The target is the peptidase M1 leukotriene A4 hydrolase/aminopeptidase C-terminal domain-containing protein of Chrysemys picta bellii.

Target sequence: MTLSNACVALSQRWIKGKESDLCSFGSADLKDLSSHQLIEFLTLLLLEAPLPVSYVNRMQEVYNFNAVNNSEIRFRWLRLCIQAKWEEAIPWALKMATEQGLTYYRASIAF

Starting nanobody, numbered sequentially along the chain: EVQLVESGGGLVQAGGSLRLSCAASGFTVSSNDMYWYRQAPGKEREWVAAILDNGLIVYADSVKGRFTISRDNSKNTVYLQMNSLKPEDTAVYYCNVYIPENEDYMRLYWGQGTQVTVSS

Backbone model:
Amino acid sequence: MTLSNACVALSQRWIKGKESDLCSFGSADLKDLSSHQLIEFLTLLLLEAPLPVSYVNRMQEVYNFNAVNNSEIRFRWLRLCIQAKWEEAIPWALKMATEQGLTYYRASIAF
Amino acid sequence: EVQLVESGGGLVQAGGSLRLSCAASGFTVSSNDMYWYRQAPGKEREWVAAILDNGLIVYADSVKGRFTISRDNSKNTVYLQMNSLKPEDTAVYYCNVYIPENEDYMRLYWGQGTQVTVSS
Repeated sequence: MTLSNACVALSQRWIKGKESDLCSFGSADLKDLSSHQLIEFLTLLLLEAPLPVSYVNRMQEVYNFNAVNNSEIRFRWLRLCIQAKWEEAIPWALKMATEQGLTYYRASIAF
Repeated sequence: EVQLVESGGGLVQAGGSLRLSCAASGFTVSSNDMYWYRQAPGKEREWVAAILDNGLIVYADSVKGRFTISRDNSKNTVYLQMNSLKPEDTAVYYCNVYIPENEDYMRLYWGQGTQVTVSS
């Protein structure tokens, strides 16, 4: 699947990377990716064990997903942050759970 | 234009209190999620408290029970009441907000910050 090749490669770099590899990531990684490809990228990360907080923090630093207005991307980014136990994401998780009534958001916050 | 101005910082002894203000212009605080952050010298910025547009209030574990966030919509201002202050609370305190710039992206605005120094 041509759409997923770049997304798969990038997701594997994050999943398999060591903390010393974090400096290799940059905004250019996303330059030509569509919203659909970003959704797939985040989906692939969500299939794995939670990333460490330092990785999520680096990802925000270089990709700036906090500023993305697309709800499909924001939803998956938020889940990734909560799984990593990034405390900064708690207000967003609570707001989304309250407004959307989604039970699995509340279960994610509990962890 | 969007602007945030923090005030109310100062020097206080441990156990003391301060009230910070974040005066906003160019947008309505009651219609946006408002956040307080802090940054100590040599450390990364950390989230402290939030008051969301739906009225929900959330605190970081390190400040729960000691800090209270609130807002006054008539003054378009967010407050952070800080009680039982500890030397570890010494930092520059910032408020921020994300404002939609277009359908795909939001722009992040920060205030200039206000220094809080807690002496032992």

All structures and binding effects here are computed predictions and should not be taken as experimental findings.

With Tyr35 mutated to Ala in the binder's CDR1, the complex was predicted to form more readily. The tyrosine had rested against target Pro91 and hydrogen-bonded to target Trp92, whereas alanine made no lasting contact. Binder Tyr98 now reached Trp92, perhaps compensating, although binder Glu103 lost its backbone hydrogen bond to target Asn69. This mutant became the best design so far.

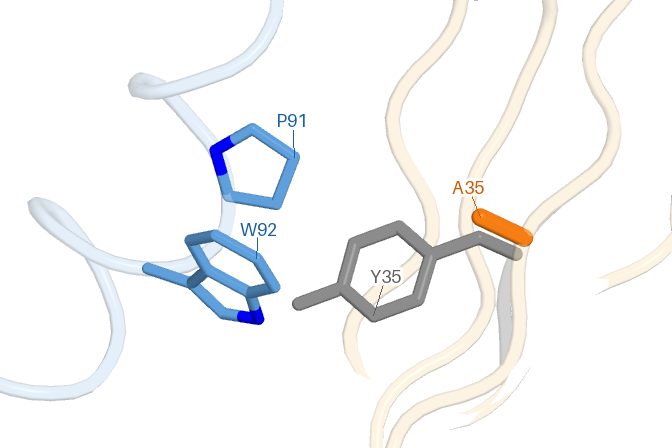
Tyr35 to Ala beside target Pro91 and Trp92, with the old side chain gray, the new one orange and target residues blue. Dashes in these pictures mark polar contacts in a single prediction; the discussion ignores those that don't recur across predictions.

Mutating Leu56 to Ile, Met106 to Lys and Leu108 to Arg reduced predicted target engagement. In CDR2, Ile56 kept the leucine's contact with target Leu94 but lost Pro91. In CDR3, Lys106 kept the backbone hydrogen bond to target Ala67 but no longer nestled against that residue. Arg108 gained a salt bridge to target Glu88, which may have been too little to offset the lost packing.

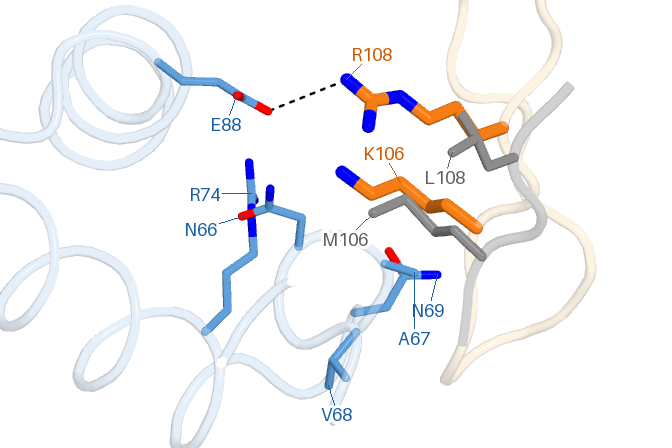
Met106 to Lys and Leu108 to Arg, with target Ala67, Asn69, Arg74 and Glu88.

The binder with Asn102 changed to Gln was predicted to be comparable to the best design so far. The backbone hydrogen bond from this CDR3 position to target Asn69 disappeared, while binder Asp104 gained contact with target Asn70 and binder Asp61 with target Glu87. The mutation was not kept.

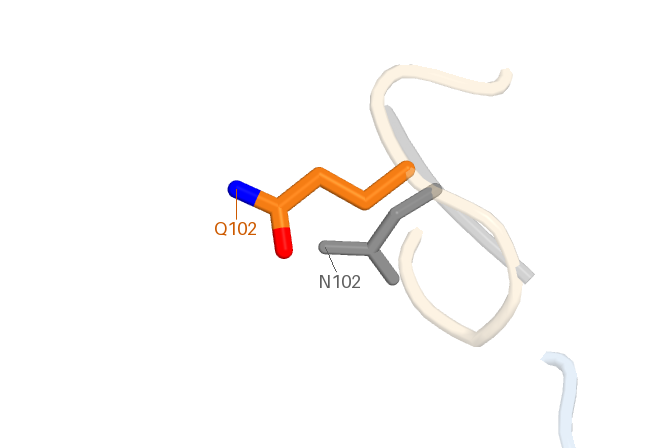
Asn102 to Gln, with no target residue near enough to draw.

With Asn102 mutated to His, the complex was expected to form about as readily as before. Histidine also gave up the bond to Asn69, this time with no gains elsewhere, suggesting that the bond contributed little. Asn102 stayed.

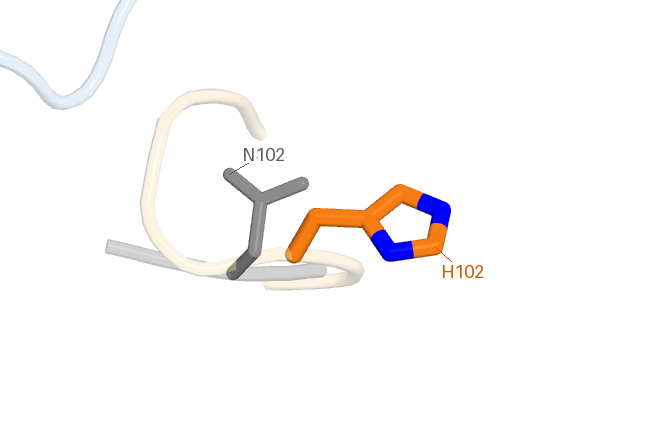
Asn102 to His, with no target residue within drawing range.

Changing Ala35 to Tyr, Ile57 to Thr and Ile99 to Val lowered predicted engagement. The restored tyrosine touched target Pro91, but binder Tyr98 lost Trp92. Positions 57 in CDR2 and 99 in CDR3 had no persistent target contact before or after. Reduced coverage of Trp92 was a possible cause, and Ala35 remained.

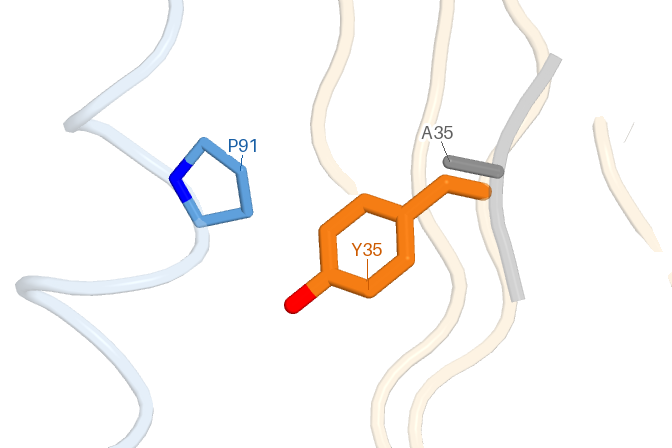
Ala35 to Tyr beside target Pro91.

The mutant carrying Ile99 to Val, Met106 to Lys and Leu108 to Arg was a weaker predicted binder than the best design so far. Lys106 held the backbone bond to target Ala67, but lost the methionine's packing against Ala67 and Asn69 and lay near the similarly charged target Arg74. Arg108 only grazed Glu88, offering little in return, and Val99 made no contact.

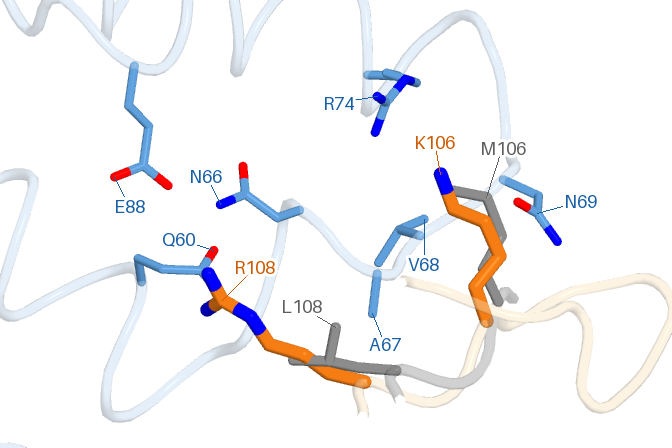
Met106 to Lys and Leu108 to Arg, with target Ala67, Asn69, Arg74 and Glu88.

When the binder underwent Leu52 to Trp, Asn102 to Ser and Arg107 to Glu, the complex was predicted to form far less readily. The mutant could not be placed reliably on the target. Leu52 in CDR2 had fitted against target Pro91, Trp92 and Lys95, where tryptophan may have been too bulky. Position 102 had tolerated other changes and Arg107 had no stable contact, but none of the three mutations was tested alone.

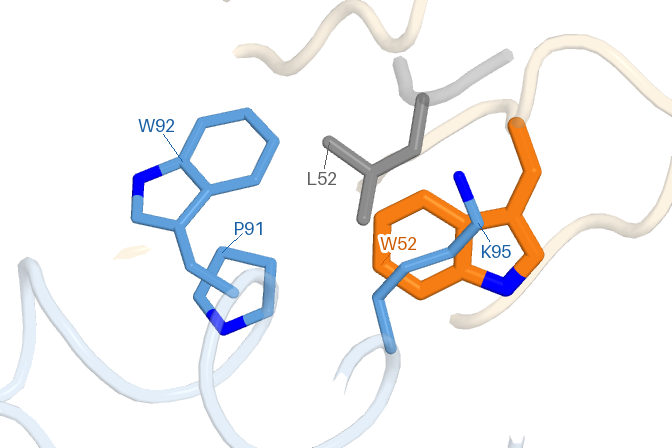
Leu52 to Trp, with target Pro91, Trp92 and Lys95.

Mutating Asp33 to Asn in CDR1 sharply reduced predicted engagement. The aspartate had formed a salt bridge with target Lys95 and a hydrogen bond with Trp92, and the mutant had no dependable binding pose. Asparagine is similar in shape but neutral, so it plausibly gave up the salt bridge without supplying anything in its place.

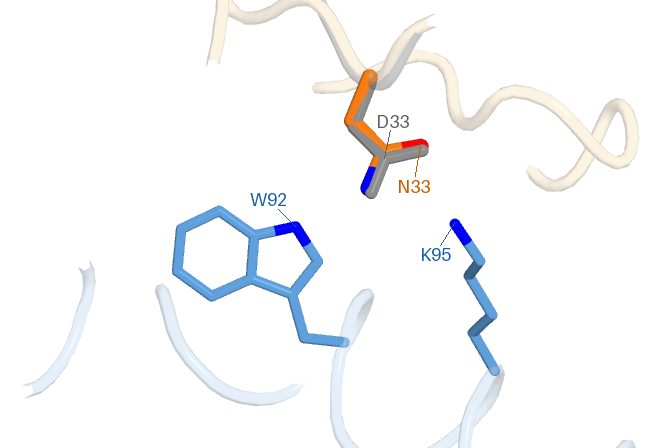
Asp33 to Asn, laid onto the earlier design's pose, with target Trp92 and Lys95.

The binder with Ala35 to Tyr, Ile99 to Val and Met106 to Lys was predicted to be stronger than the best design so far, and replaced it. Tyr35 now lay against both target Pro91 and Trp92, taking over the latter from binder Tyr98. Lys106 retained its backbone bond and packing with Ala67 despite nearby Arg74, while Val99 made no contact. Binder Leu52 shifted from Pro91 to Leu94, and Glu103 regained its bond to Asn69. All three mutations had appeared in weaker mutants, so their value seemed to depend on the combination.

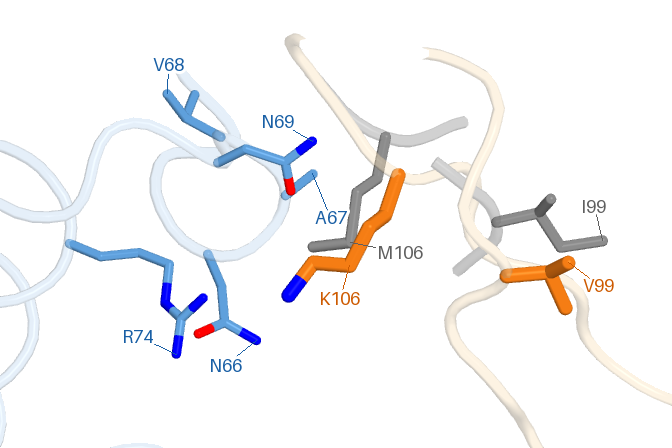
Met106 to Lys and Ile99 to Val, with target Asn66, Ala67, Val68, Asn69 and Arg74.

With Asp33 mutated to Ile, Leu52 to Pro and Asp53 to Ala, the complex was expected to form much less readily. No trustworthy pose emerged. Both aspartates had made salt bridges to target Lys95, and Leu52 had touched Lys95 and Leu94. Removing both charges probably hurt, and proline may also have distorted CDR2.

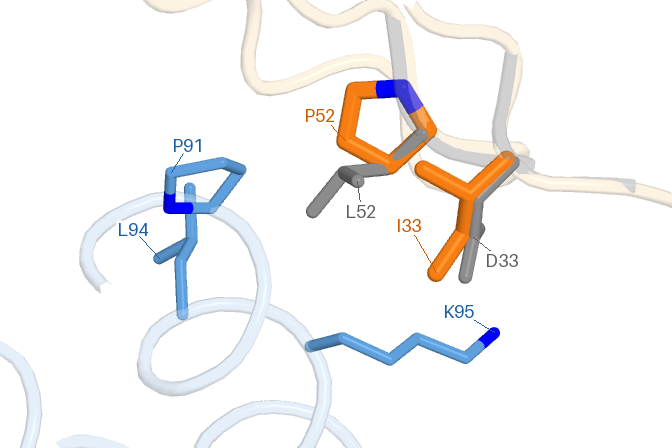
Asp33 to Ile and Leu52 to Pro, laid onto the earlier design's pose, with target Pro91, Leu94 and Lys95.

Changing Asp33 to Tyr, Leu52 to Phe and Asp53 to Glu caused a large drop in predicted engagement. Again the binder's placement was uncertain. Glutamate preserved the negative charge at 53, but all three side chains grew, which may have crowded the area around target Lys95.

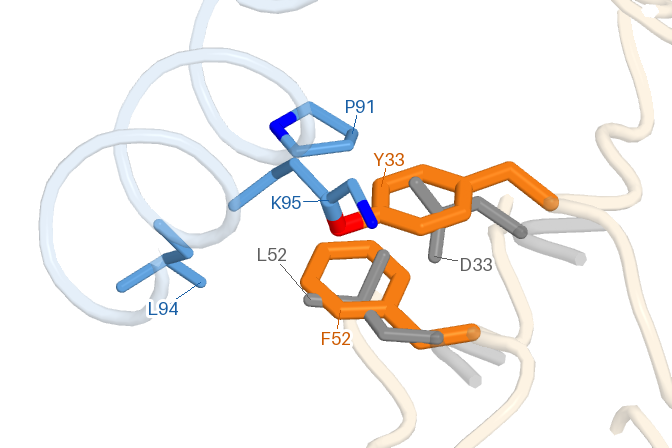
Leu52 to Phe and Asp33 to Tyr, with target Pro91, Leu94 and Lys95.

The mutant with Asp33 to Leu, Ile57 to Thr and Glu103 to Ser was a stronger predicted binder and became the best design so far. Leu33 traded a salt bridge for packing against target Pro91, Trp92 and Lys95, whose rings and long carbon chain suit a hydrophobic partner. Binder Asp53 still paired with Lys95, though it now lay near target Glu99. Ser103 kept the backbone bond to Asn69, and Thr57 made no contact. Binder Tyr35 gained a hydrogen bond to the Glu88 backbone, and Leu52 regained Pro91. Leu33 was a likely contributor, but its effect was not isolated.

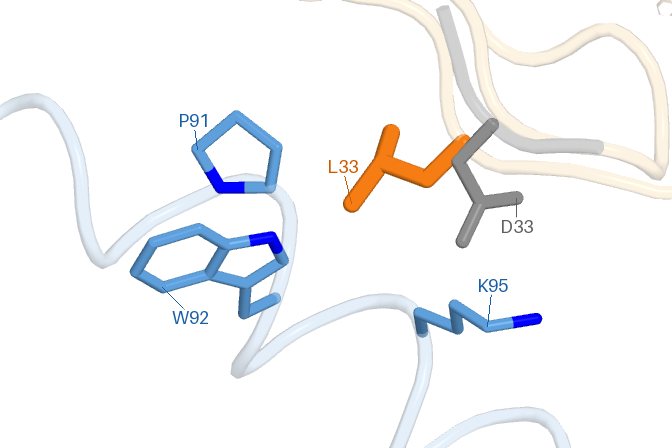
Asp33 to Leu, with target Pro91, Trp92 and Lys95.

When the binder underwent Tyr35 to Trp, Asp53 to Asn and Asn54 to Ala, the complex was predicted to form far less readily. The mutant lacked a convincing pose. Tryptophan removed the hydroxyl suited to bonding with the target's Glu88 backbone and added bulk, while Asn53 removed the remaining charge partner of Lys95. Either could have mattered more than the loss of Asn54, which had only brushed target Thr98.

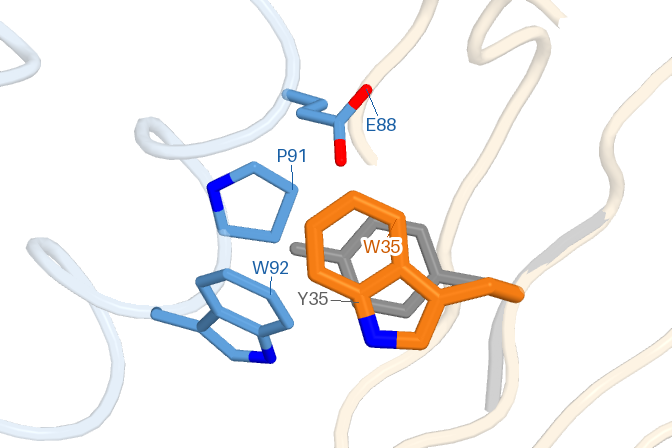
Tyr35 to Trp, laid onto the earlier design's pose, with target Glu88, Pro91 and Trp92.

Mutating Asp53 to His alone reduced predicted engagement. Histidine made no sustained contact, ending both the salt bridge to target Lys95 and the unfavorable approach to Glu99. The attraction apparently outweighed the repulsion, and Asp53 stayed.

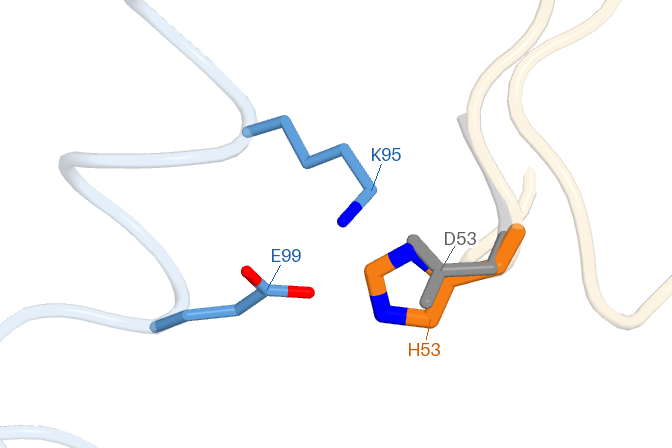
Asp53 to His, with target Lys95 and Glu99.

The binder with Leu33 changed to Ile was predicted to be far weaker than the best design so far. Isoleucine touched the same target residues, Pro91, Trp92 and Lys95, and binder Lys106 even gained packing against Asn69, so the contacts did not explain the drop. Branching closer to the backbone may have made isoleucine a poorer fit.

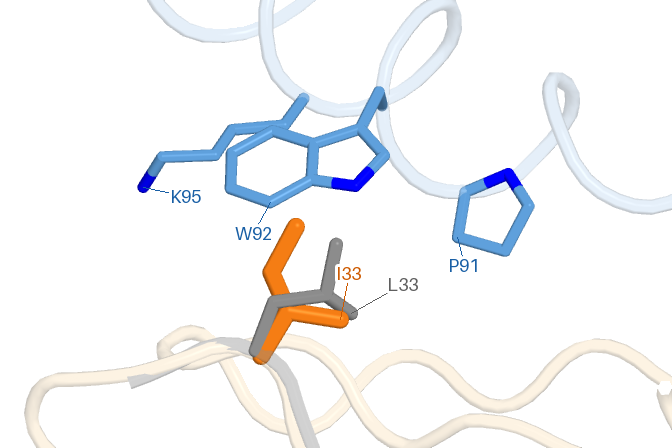
Leu33 to Ile, with target Pro91, Trp92 and Lys95.

With Tyr35 mutated to Asp, Asp53 to Asn and Lys106 to Ile, the complex was expected to form much less readily. No reliable pose was found. Asp35 replaced the ring covering target Pro91 and Trp92 with a negative charge, probably unwelcome near Glu88. Asn53 could not make the salt bridge to Lys95, and Ile106 lacked a polar side chain where lysine had hydrogen-bonded to Asn69 and the Val68 backbone.

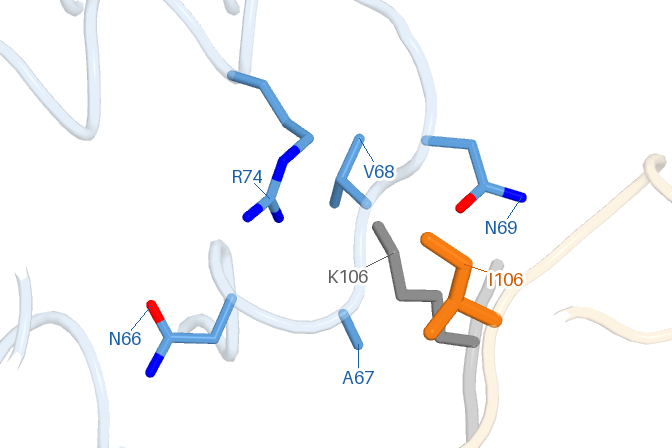
Lys106 to Ile, laid onto the earlier design's pose, with target Ala67, Val68, Asn69 and Arg74.

The best design overall carried Asp33 to Leu, Ile57 to Thr, Ile99 to Val, Glu103 to Ser and Met106 to Lys. It had a confidently modelled interface and was predicted to bind far better than the starting nanobody.

Final sequence: EVQLVESGGGLVQAGGSLRLSCAASGFTVSSNLMYWYRQAPGKEREWVAAILDNGLTVYADSVKGRFTISRDNSKNTVYLQMNSLKPEDTAVYYCNVYVPENSDYKRLYWGQGTQVTVSS

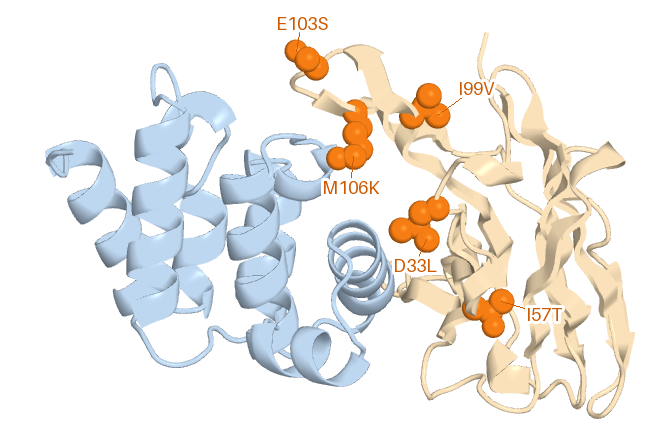
The whole final complex, with the target pale blue, the binder pale orange and side chains that differ from the start as orange spheres.

For this target, the predictions favored close hydrophobic coverage of the helical patch formed by Pro91, Trp92, Leu94 and Lys95. Binder Leu33, Tyr35 and Leu52 supplied it, supported by Trp47, Ala50, Val58 and Tyr98. Polar contacts bordered the patch, with Asp53 pairing with target Lys95, and Tyr35 and Tyr37 hydrogen-bonding to target Glu88. CDR3 residues 102 to 106 held the target's Ala67 to Asn69 stretch largely through backbone bonds, which left some freedom at 102 and allowed Lys106 in the right combination.

The predictions argued against Asn or Ile at 33 and against giving up the negative charge at 53. With less certainty, because the mutations came in groups, they also disfavored aromatics or proline at 52, Trp or Asp at 35, and Arg at 108.